# Changing a nanobody's interface with an endonuclease domain

The target is an endonuclease domain-containing protein from *Robiginitomaculum antarcticum*, possibly just one domain of it. The site combines a β-strand with neighboring helices, mixing hydrophobic and charged side chains.

Target sequence: MDRVSFARQLRKSQSDAETIFWQKIRSRRFCRLKFKRQVPIDKYIADFVCEHEKLIIELDGHQHNENIAYDDARTEIMQRYDYRIWRIRNEDIYDDVDQVLYDMKQFLGQK

Starting nanobody (VHH) sequence: QVQLVESGGGLVQPGRSLRLSCAASGYDFSGYERAWYRQAPGKQRELVASIKRGDTTEYADSVKGRFTISRDNGKNTVYLQMNSLKPEDTAVYYCNVYPLDYWGQGTQVTVSS

The predicted pose of the binder on its target:
């Protein structure tokens, strides 16, 4: 497999995980909470955000080989803007997205 | 609010042992994957050990047979028993709760003659 085909497969795999997860949470399907996609916060774009819960959800597949400066900037966003960030492994979405949602519900204190 | 507090680090000679503790507060994490990571100066943070729902464990190759992760859900605490320590184990050790992207100050482990 050449490098171009390999890179395309990686991007498709990330897109598939995002699609699976979005289908479960869109249109207030998860705990009646409103989620938005690709939300700019300061100089970064979050994969998914629930403003009501101040929860950012990032899918891990696009964060390959990130540097320390990127990690520091995301930590600053959490501290300045009071967001909690979840980083979900793509494999957990493929393997059992319902378990991921259950863990989210437990974390948020299910109303 | 969520807090993760690492403790038990120190300066030890090669071949000795240390036991790290990570107490969580703010939420009950008994159903969550818990992990230990470490970061040496100038290097990326790396996974050392994890313990999943159902107590399945995983270890980095460099620590297999020497380190043991365990937890006490009643105390919301995870442990790392580190035996046969080597200078290469020198790092700041952090605990983590998957999938929460939160990192405390960590605890320094220094293995030196």
């Amino acid at each position: 497999m050449d490098r171009v085909s390999f890179a395309r497969q990686l991007r498709k795999s990330q897109s598939d995980a995002e699609t699976i997860f979005w289908q479960k949470i869109r249109s207030r399907r998860f705990c009646r909470l409103k989620f938005k996609r690709q939300v700019p916060i300061d100089k970064y774009i979050a994969d998914f955000v629930c403003e009501h819960e101040k929860l950012i959800i990032e899918l891990d597949g696009h964060q390959h080989n990130e540097n320390i400066a990127y990690d520091d900037a995301r930590t600053e966003i959490m501290q300045r803007y009071d967001y909690r960030i979840w980083r979900i492994r793509n494999e957990d979405i493929y393997d059992d997205v319902d378990q991921v949602l259950y863990d989210m519900k437990q974390f948020l204190g299910q109303k | 609010q969520v807090q993760l507090v690492e403790s038990g680090g120190g300066l030890v000679q090669p071949g000795r042992s240390l036991r790290l503790s990570c107490a969580a507060s703010g939420y009950d994490f008994s159903g969550y994957e818990r992990a230990w990571y470490r970061q040496a100066p100038g290097k990326q943070r790396e996974l050392v050990a994890s313990i999943k729902r159902g107590d399945t464990t995983e270890y980095a190759d460099s620590v297999k047979g020497r380190f043991t992760i365990s937890r006490d859900n009643g105390k919301n605490t995870v442990y790392l028993q580190m035996n046969s320590l080597k200078p290469e184990d020198t790092a700041v050790y952090y605990c983590n709760v998957y999938p929460l992207d939160y990192w405390g100050q960590g605890t320094q482990v220094t293995v030196s003659s």

All structures and binding effects here are computed, not measured. Numbering is sequential along each chain and follows no antibody scheme. Every change is made in the binder, on the best design so far, called the template.

The starting nanobody is the first template. Its CDR3 residues Y98, P99 and D101 lie along the target strand from I85 to R89. From CDR1, Y27 and Y32 reach a target helix and E33 pairs with target R89, while R53 in CDR2 pairs with target D103.

## Y98D

Q: With Y98D, is binding to the target tightened or loosened?

A: Greatly loosened, the prediction says. Binder Y98 rests against target I88, R89 and D92, hydrogen bonding to D92 and the R89 backbone. With aspartate, no reliable complex emerges. The short acid probably sacrifices the ring's packing and repels target D92.

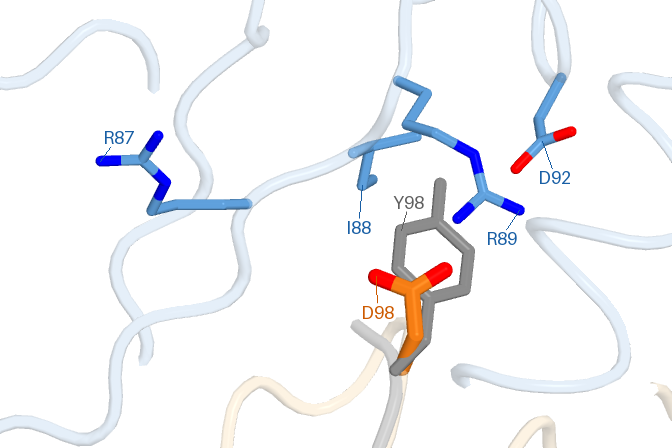
Y98D overlaid on the template's pose, with the old side chain gray, the new one orange, and target R87, I88, R89 and D92 blue. Each close-up shows one of several predicted models, with close polar atoms joined by dashes; the text goes by what most predictions agree on, which may be fewer bonds.

## E33W

Q: Does E33W improve binding to the target?

A: No, it makes predicted binding far worse. Binder E33 forms a salt bridge with target R89, whereas the tryptophan design cannot be placed with confidence. Lost charge, added bulk or both could be responsible.

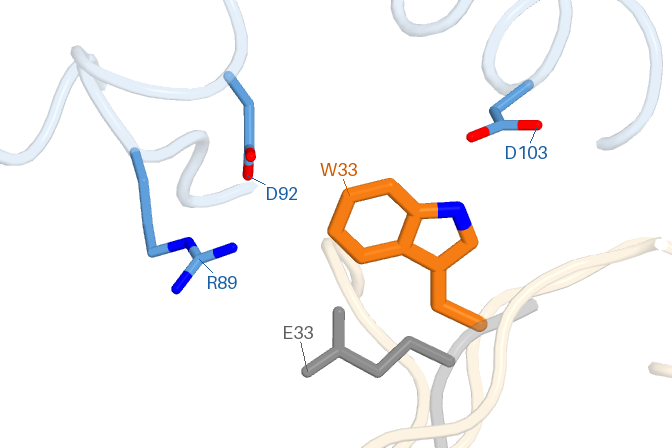
E33W beside target R89, D92 and D103.

## Y27N/Y98R

Q: Consider Y27N/Y98R. Does it raise, lower, or preserve binding?

A: It lowers modelled binding sharply. Binder Y27 normally hydrogen bonds to target R84 and leans on F107. The new contacts are uncertain, but two aromatic rings are gone and arginine could repel target R89. Neither change can be blamed alone.

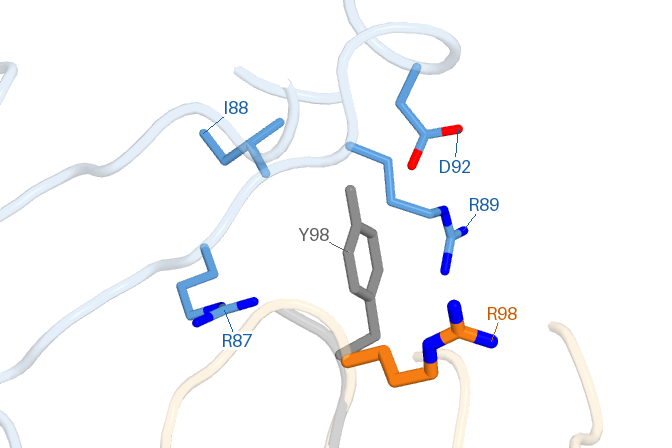
Y98R overlaid on the template's pose, near target R87, I88, R89 and D92.

## P99I

Q: Does P99I tighten or loosen binding?

A: It is predicted to loosen it severely. Binder P99 sits against target W86 and shares a backbone hydrogen bond with R87. Isoleucine is also nonpolar, yet gives no dependable pose, suggesting that proline's constrained backbone helps shape CDR3.

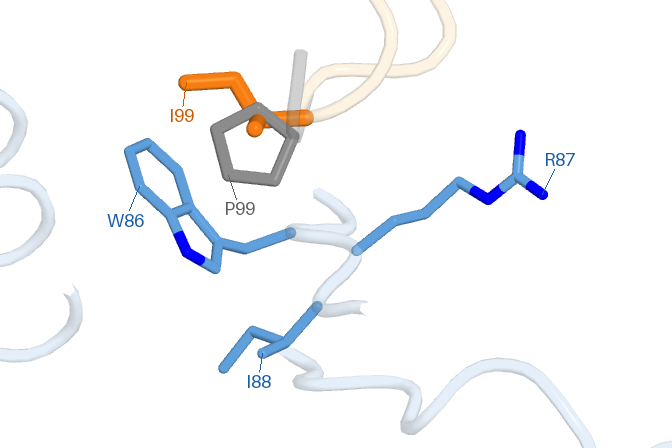
P99I with target W86, R87 and I88.

## R53W/D101N

Q: Does R53W/D101N improve binding?

A: No, computed binding is far worse. Binder R53 touches target Q99 and forms a salt bridge with D103. Binder D101 contacts target I85 and R87, pairing backbones with I85. The new arrangement is unresolved. Losing the salt bridge is a plausible cost, though the asparagine's share is unknown.

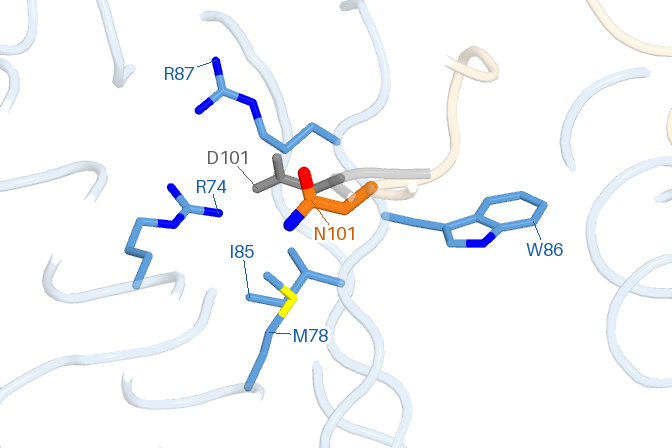
D101N overlaid on the template's pose, near target R74, M78, I85, W86 and R87.

## F29I/Y98F

Q: Consider F29I/Y98F. Is binding raised, lowered, or preserved?

A: Lowered substantially in the model. Binder position 29, in CDR1, has no lasting target contact before or after. Binder F98 lies against target R87, I88 and R89 but lacks both of tyrosine's hydrogen bonds. Binder Y27 and Y32 lose theirs too, although L100 gains contact with target W86. The missing hydroxyl may matter, but F29I could also disturb CDR1.

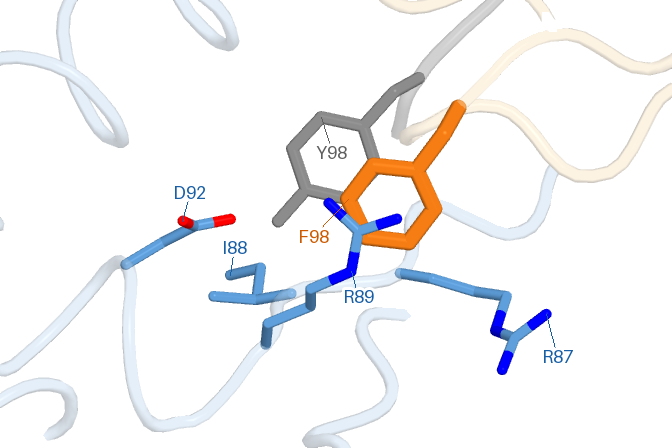
Y98F among target R87, I88, R89 and D92.

## Y27E

Q: With Y27E, is binding tightened or loosened?

A: Loosened, by the look of the prediction. Glutamate keeps neither the hydrogen bond to target R84 nor the packing against F107. Binder Y32 also loses its bonds to the backbones of target D103 and F107, while binder L100 meets target W86. The ring at 27 may help seat CDR1.

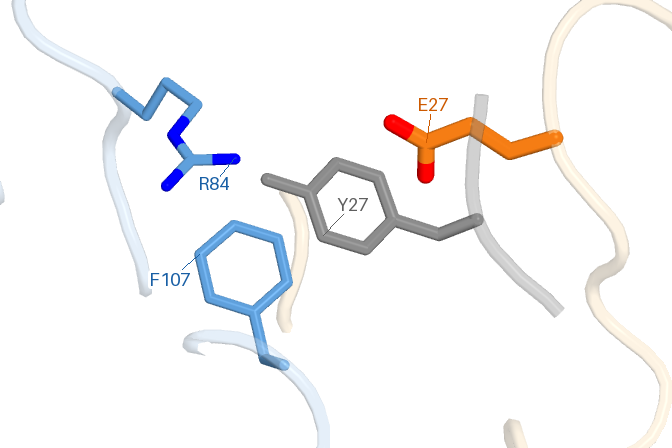
Y27E near target R84 and F107.

## Y98N/D101Y

Q: Does Y98N/D101Y improve binding?

A: No, it is expected to make binding much worse. Both original residues grip the target strand, and their replacements yield no trustworthy pose. Asparagine probably cannot span target I88, R89 and D92 as tyrosine does, so this says little about D101Y alone.

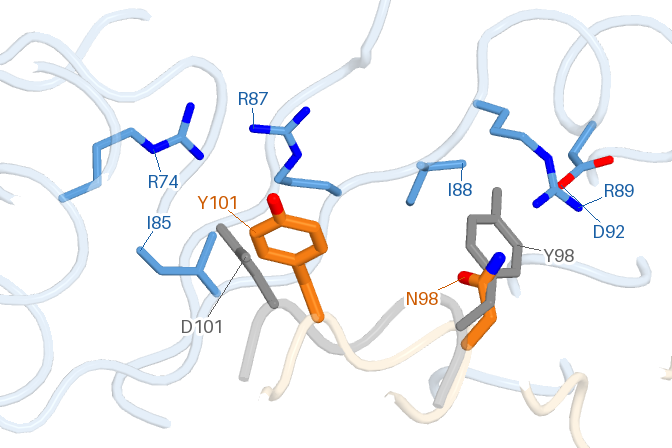
Y98N/D101Y overlaid on the template's pose, with target R74, I85, R87, I88, R89 and D92.

## R53N

Q: Consider R53N. Does it raise, lower, or preserve binding?

A: It lowers predicted binding. Short, neutral asparagine gives up the contact with target Q99 and the salt bridge to D103, and binder Y32 loses its bond to that aspartate's backbone. Binder K52 no longer sits near the like charge of target R89, but any relief appears insufficient.

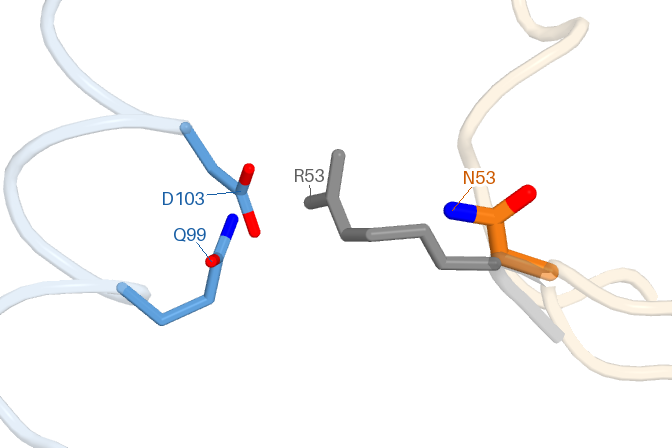
R53N beside target Q99 and D103.

## E33S/Y98F

Q: With E33S/Y98F, does binding tighten or loosen?

A: It loosens greatly in the calculation. The changes remove the charge that pairs with target R89 and the tyrosine hydroxyl near target D92. No convincing complex remains, perhaps because two neighboring polar anchors weaken together.

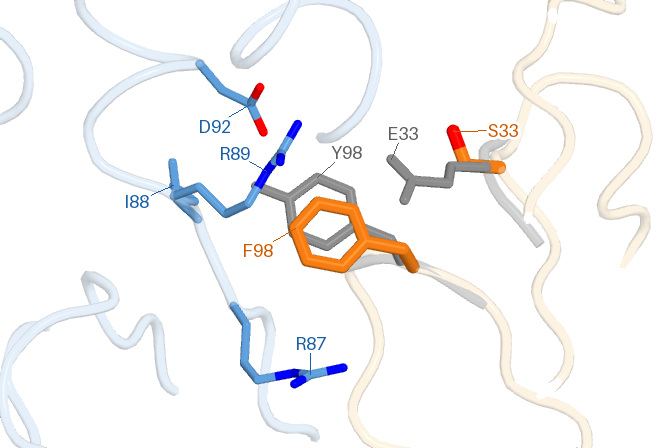
E33S/Y98F with target R87, I88, R89 and D92.

## P99H

Q: Does P99H improve binding?

A: No, modelled binding is worse. Histidine keeps proline's contacts with target W86 and R87 and adds a hydrogen bond to the R87 backbone. Binder Y32 and L100 also reach target W86. However, binder D101 loses its packing and backbone bond with target I85, suggesting that pairing along the strand outweighs these gains.

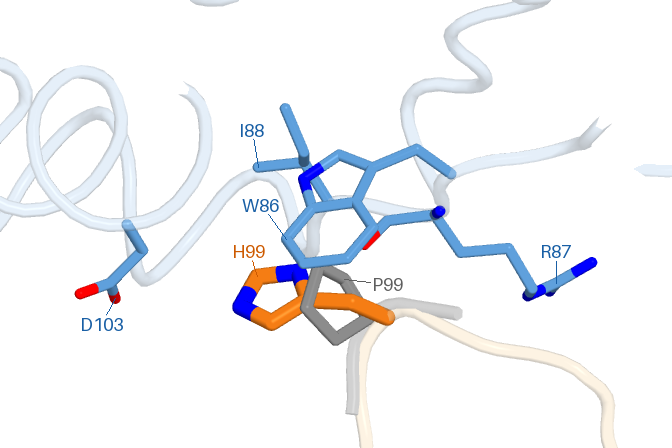
P99H near target W86, R87, I88 and D103.

## R53H

Q: Consider R53H. Is binding raised, lowered, or preserved?

A: Lowered, according to the prediction. Histidine holds neither target Q99 nor D103, and the other contacts are unchanged. Like asparagine, it is shorter than arginine and normally uncharged, so this position seems to need reach and positive charge.

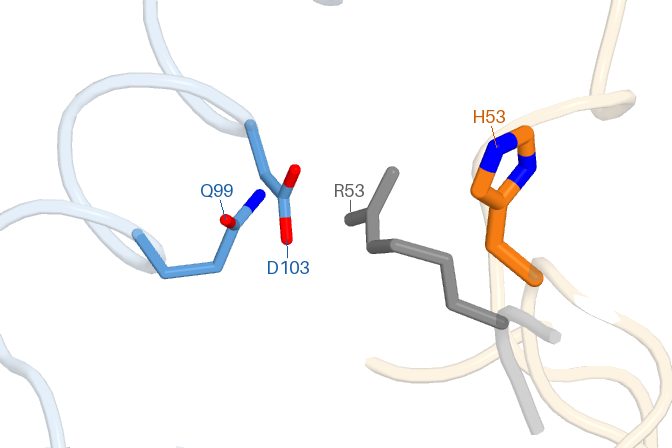
R53H beside target Q99 and D103.

## Y98W

Q: With Y98W, is binding tightened or loosened?

A: Much loosened, by the look of the model. Tryptophan spreads over target D60, R87, I88 and R89 but drops the hydrogen bonds to R89 and D92. Binder Y27 and Y32 also lose bonds to target R84 and F107, respectively. A larger ring apparently cannot make up for those polar contacts.

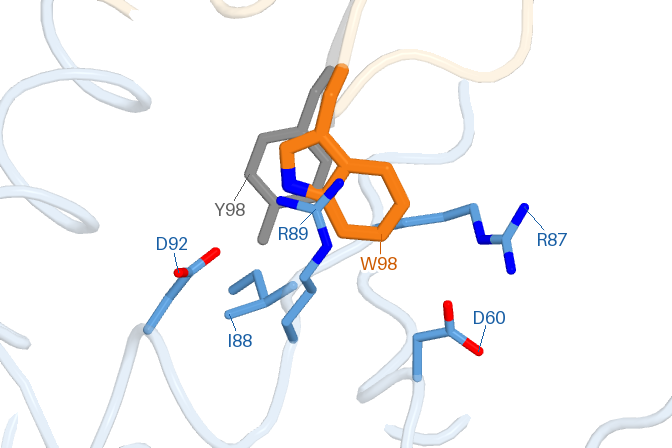
Y98W among target D60, R87, I88, R89 and D92.

## F29W/D101F

Q: Does F29W/D101F improve binding?

A: Yes, predicted binding improves, and this design becomes the template. Binder W29 reaches target F107, where F29 had no stable contact. Binder F101 keeps the contacts with target I85 and R87, including the I85 backbone bond, and adds D71, R74 and M78. Binder Y32 also meets target W86. Burying more nonpolar surface probably helps, but the credit cannot be divided between the changes.

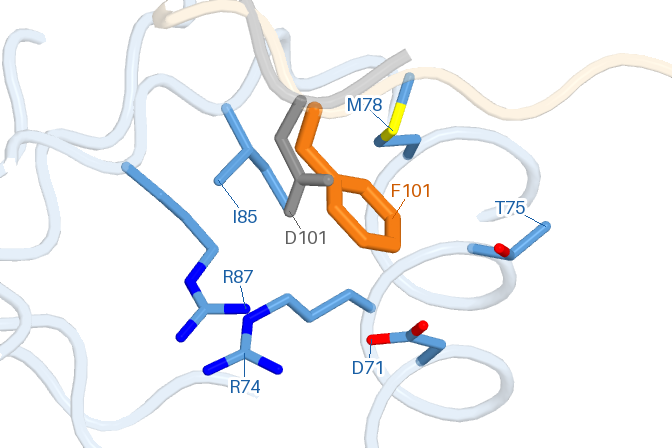
D101F with target D71, R74, T75, M78, I85 and R87.

## G31E/Y98W

Q: Consider G31E/Y98W. Does it raise, lower, or preserve binding?

A: It lowers computed binding steeply. Binder G31 in CDR1 only grazes target D103, and glutamate finds no lasting partner, possibly because the acids repel. Binder W98 again trades tyrosine's hydrogen bonds for packing against target D60 and R87. Despite some added packing elsewhere, binder D28 and Y32 lose their hydrogen bonds to the target.

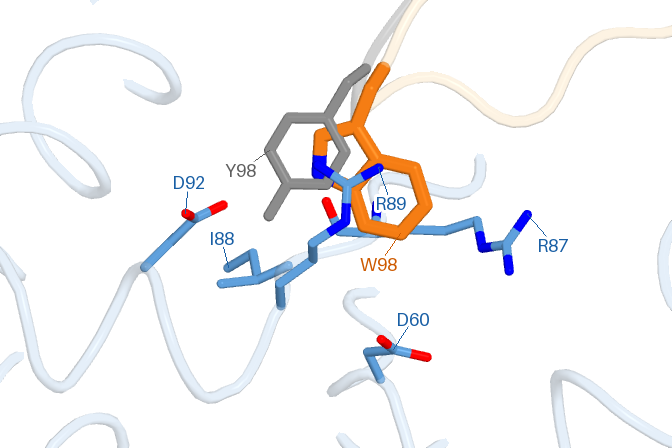
Y98W near target D60, R87, I88, R89 and D92.

## F101L

Q: With F101L, is binding tightened or loosened?

A: Tightened, the prediction says, so the template now carries W29 and L101. Leucine gives up phenylalanine's contacts with target D71, R74, M78 and R87 and nestles against T75 and I85. Its backbone keeps the bond to target I85 and gains one to Q79. Elsewhere, binder Y27 meets target Q106, while binder D28 and Y32 lose some contacts. The smaller, branched side chain may simply fit better between helix and strand.

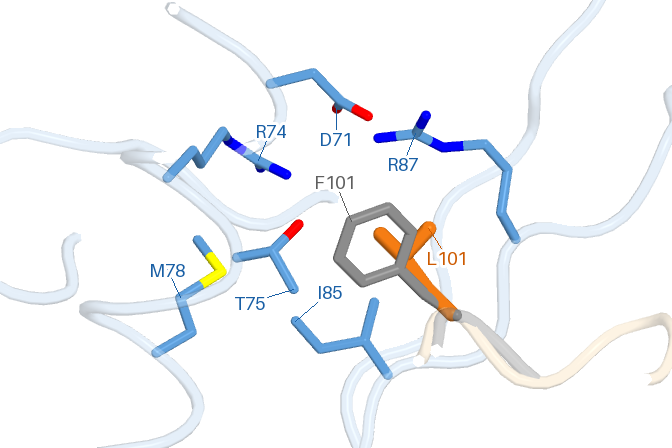
F101L with target D71, R74, T75, M78, I85 and R87.

## Y98F/P99K

Q: Does Y98F/P99K improve binding?

A: No, expected binding is far worse. Binder K99 retains proline's contacts, and both new residues add hydrogen bonds to target R87. Yet binder F98 lacks tyrosine's bonds to target R89 and D92. In the binder's framework, Q44 leaves target I68 and R45 loses its salt bridge with target D72. Either the missing hydroxyl or a more flexible loop could contribute.

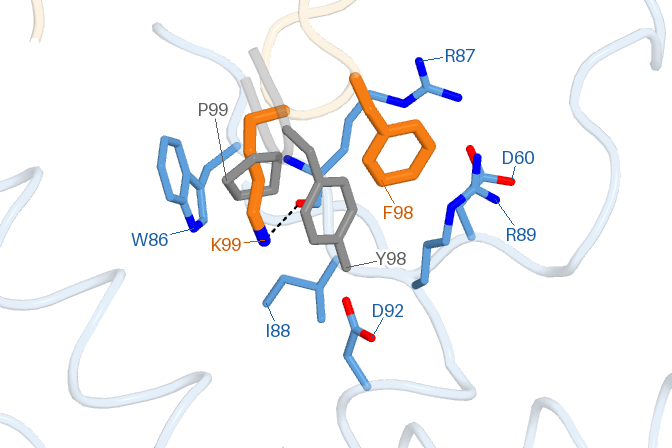
Y98F/P99K among target D60, W86, R87, I88, R89 and D92.

## Y98W alongside W29 and L101

Q: Consider Y98W on this template. Does it raise, lower, or preserve binding?

A: It lowers modelled binding. Tryptophan contacts target R87, I88 and R89 without tyrosine's hydrogen bonds, and the nanobody shifts. Binder W29 and P99 gain contacts, but Y32 loses its bond to target D103, and the framework releases target I68 and D72. The preference for tyrosine seems to persist across templates.

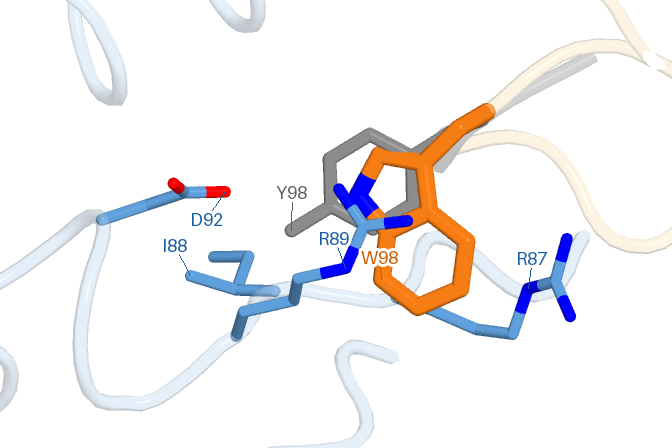
Y98W beside target R87, I88, R89 and D92.

## Y32R/Y98W

Q: With Y32R/Y98W, is binding tightened or loosened?

A: Greatly loosened in the prediction. Binder R32 swaps a hydrogen bond to the backbone of target D103 for a salt bridge with its side chain, while binder W98 touches only target R87 and R89. Binder V2 and L100 reach target F107, but binder Y27, Q44 and R53 each lose a contact. The new charge pair does not rescue the design, though its own value is untested.

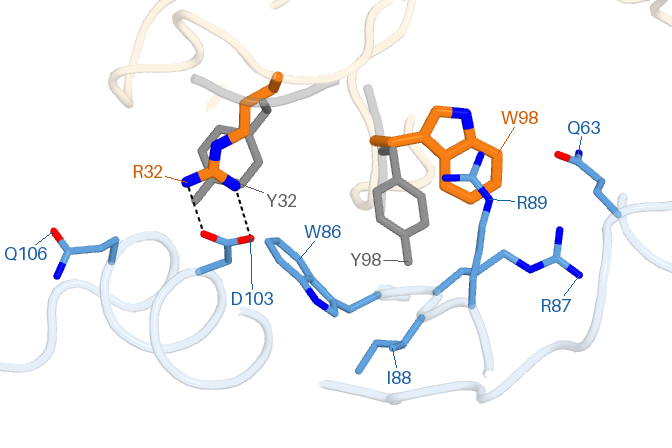
Y32R/Y98W with target Q63, W86, R87, I88, R89, D103 and Q106.

## The resulting nanobody

The best design overall is F29W/D101L, reached through F29W/D101F and then F101L. Its modelled interface is confident, and it is predicted to bind far better than the starting nanobody.

Final sequence: QVQLVESGGGLVQPGRSLRLSCAASGYDWSGYERAWYRQAPGKQRELVASIKRGDTTEYADSVKGRFTISRDNGKNTVYLQMNSLKPEDTAVYYCNVYPLLYWGQGTQVTVSS

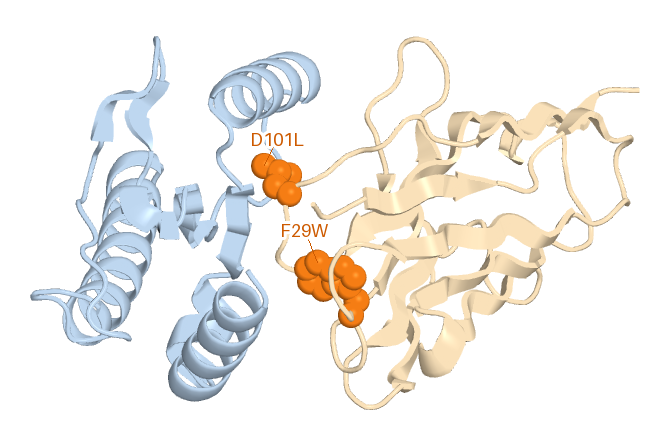
The whole final complex, with the target pale blue, the binder pale orange and the F29W/D101L side chains as orange spheres.

## What this target wants from a binder

The predictions favor a CDR3 that follows the target strand from I85 to R89. Binder position 98 does best with tyrosine, which combines packing with hydrogen bonds to target R89 and D92. Proline is preferred at 99, against target W86. At 101, leucine fits against target T75 and I85, keeps the backbone pairing and outperforms phenylalanine.

Around this core, they favor binder E33 opposite target R89 and a long, positive R53 opposite target D103. Aromatic binder residues Y27, W29 and Y32 cover the target helix around D103 and F107, although the benefit of W29 is never isolated. Framework Q44 and R45 add contacts with target I68 and D72.

The predictions argue against replacing binder Y98 or P99, removing the charge at 33 or 53, or putting an acid at 27. They also discourage gaining contacts at the expense of the hydrogen bonds that hold CDR3 along the strand.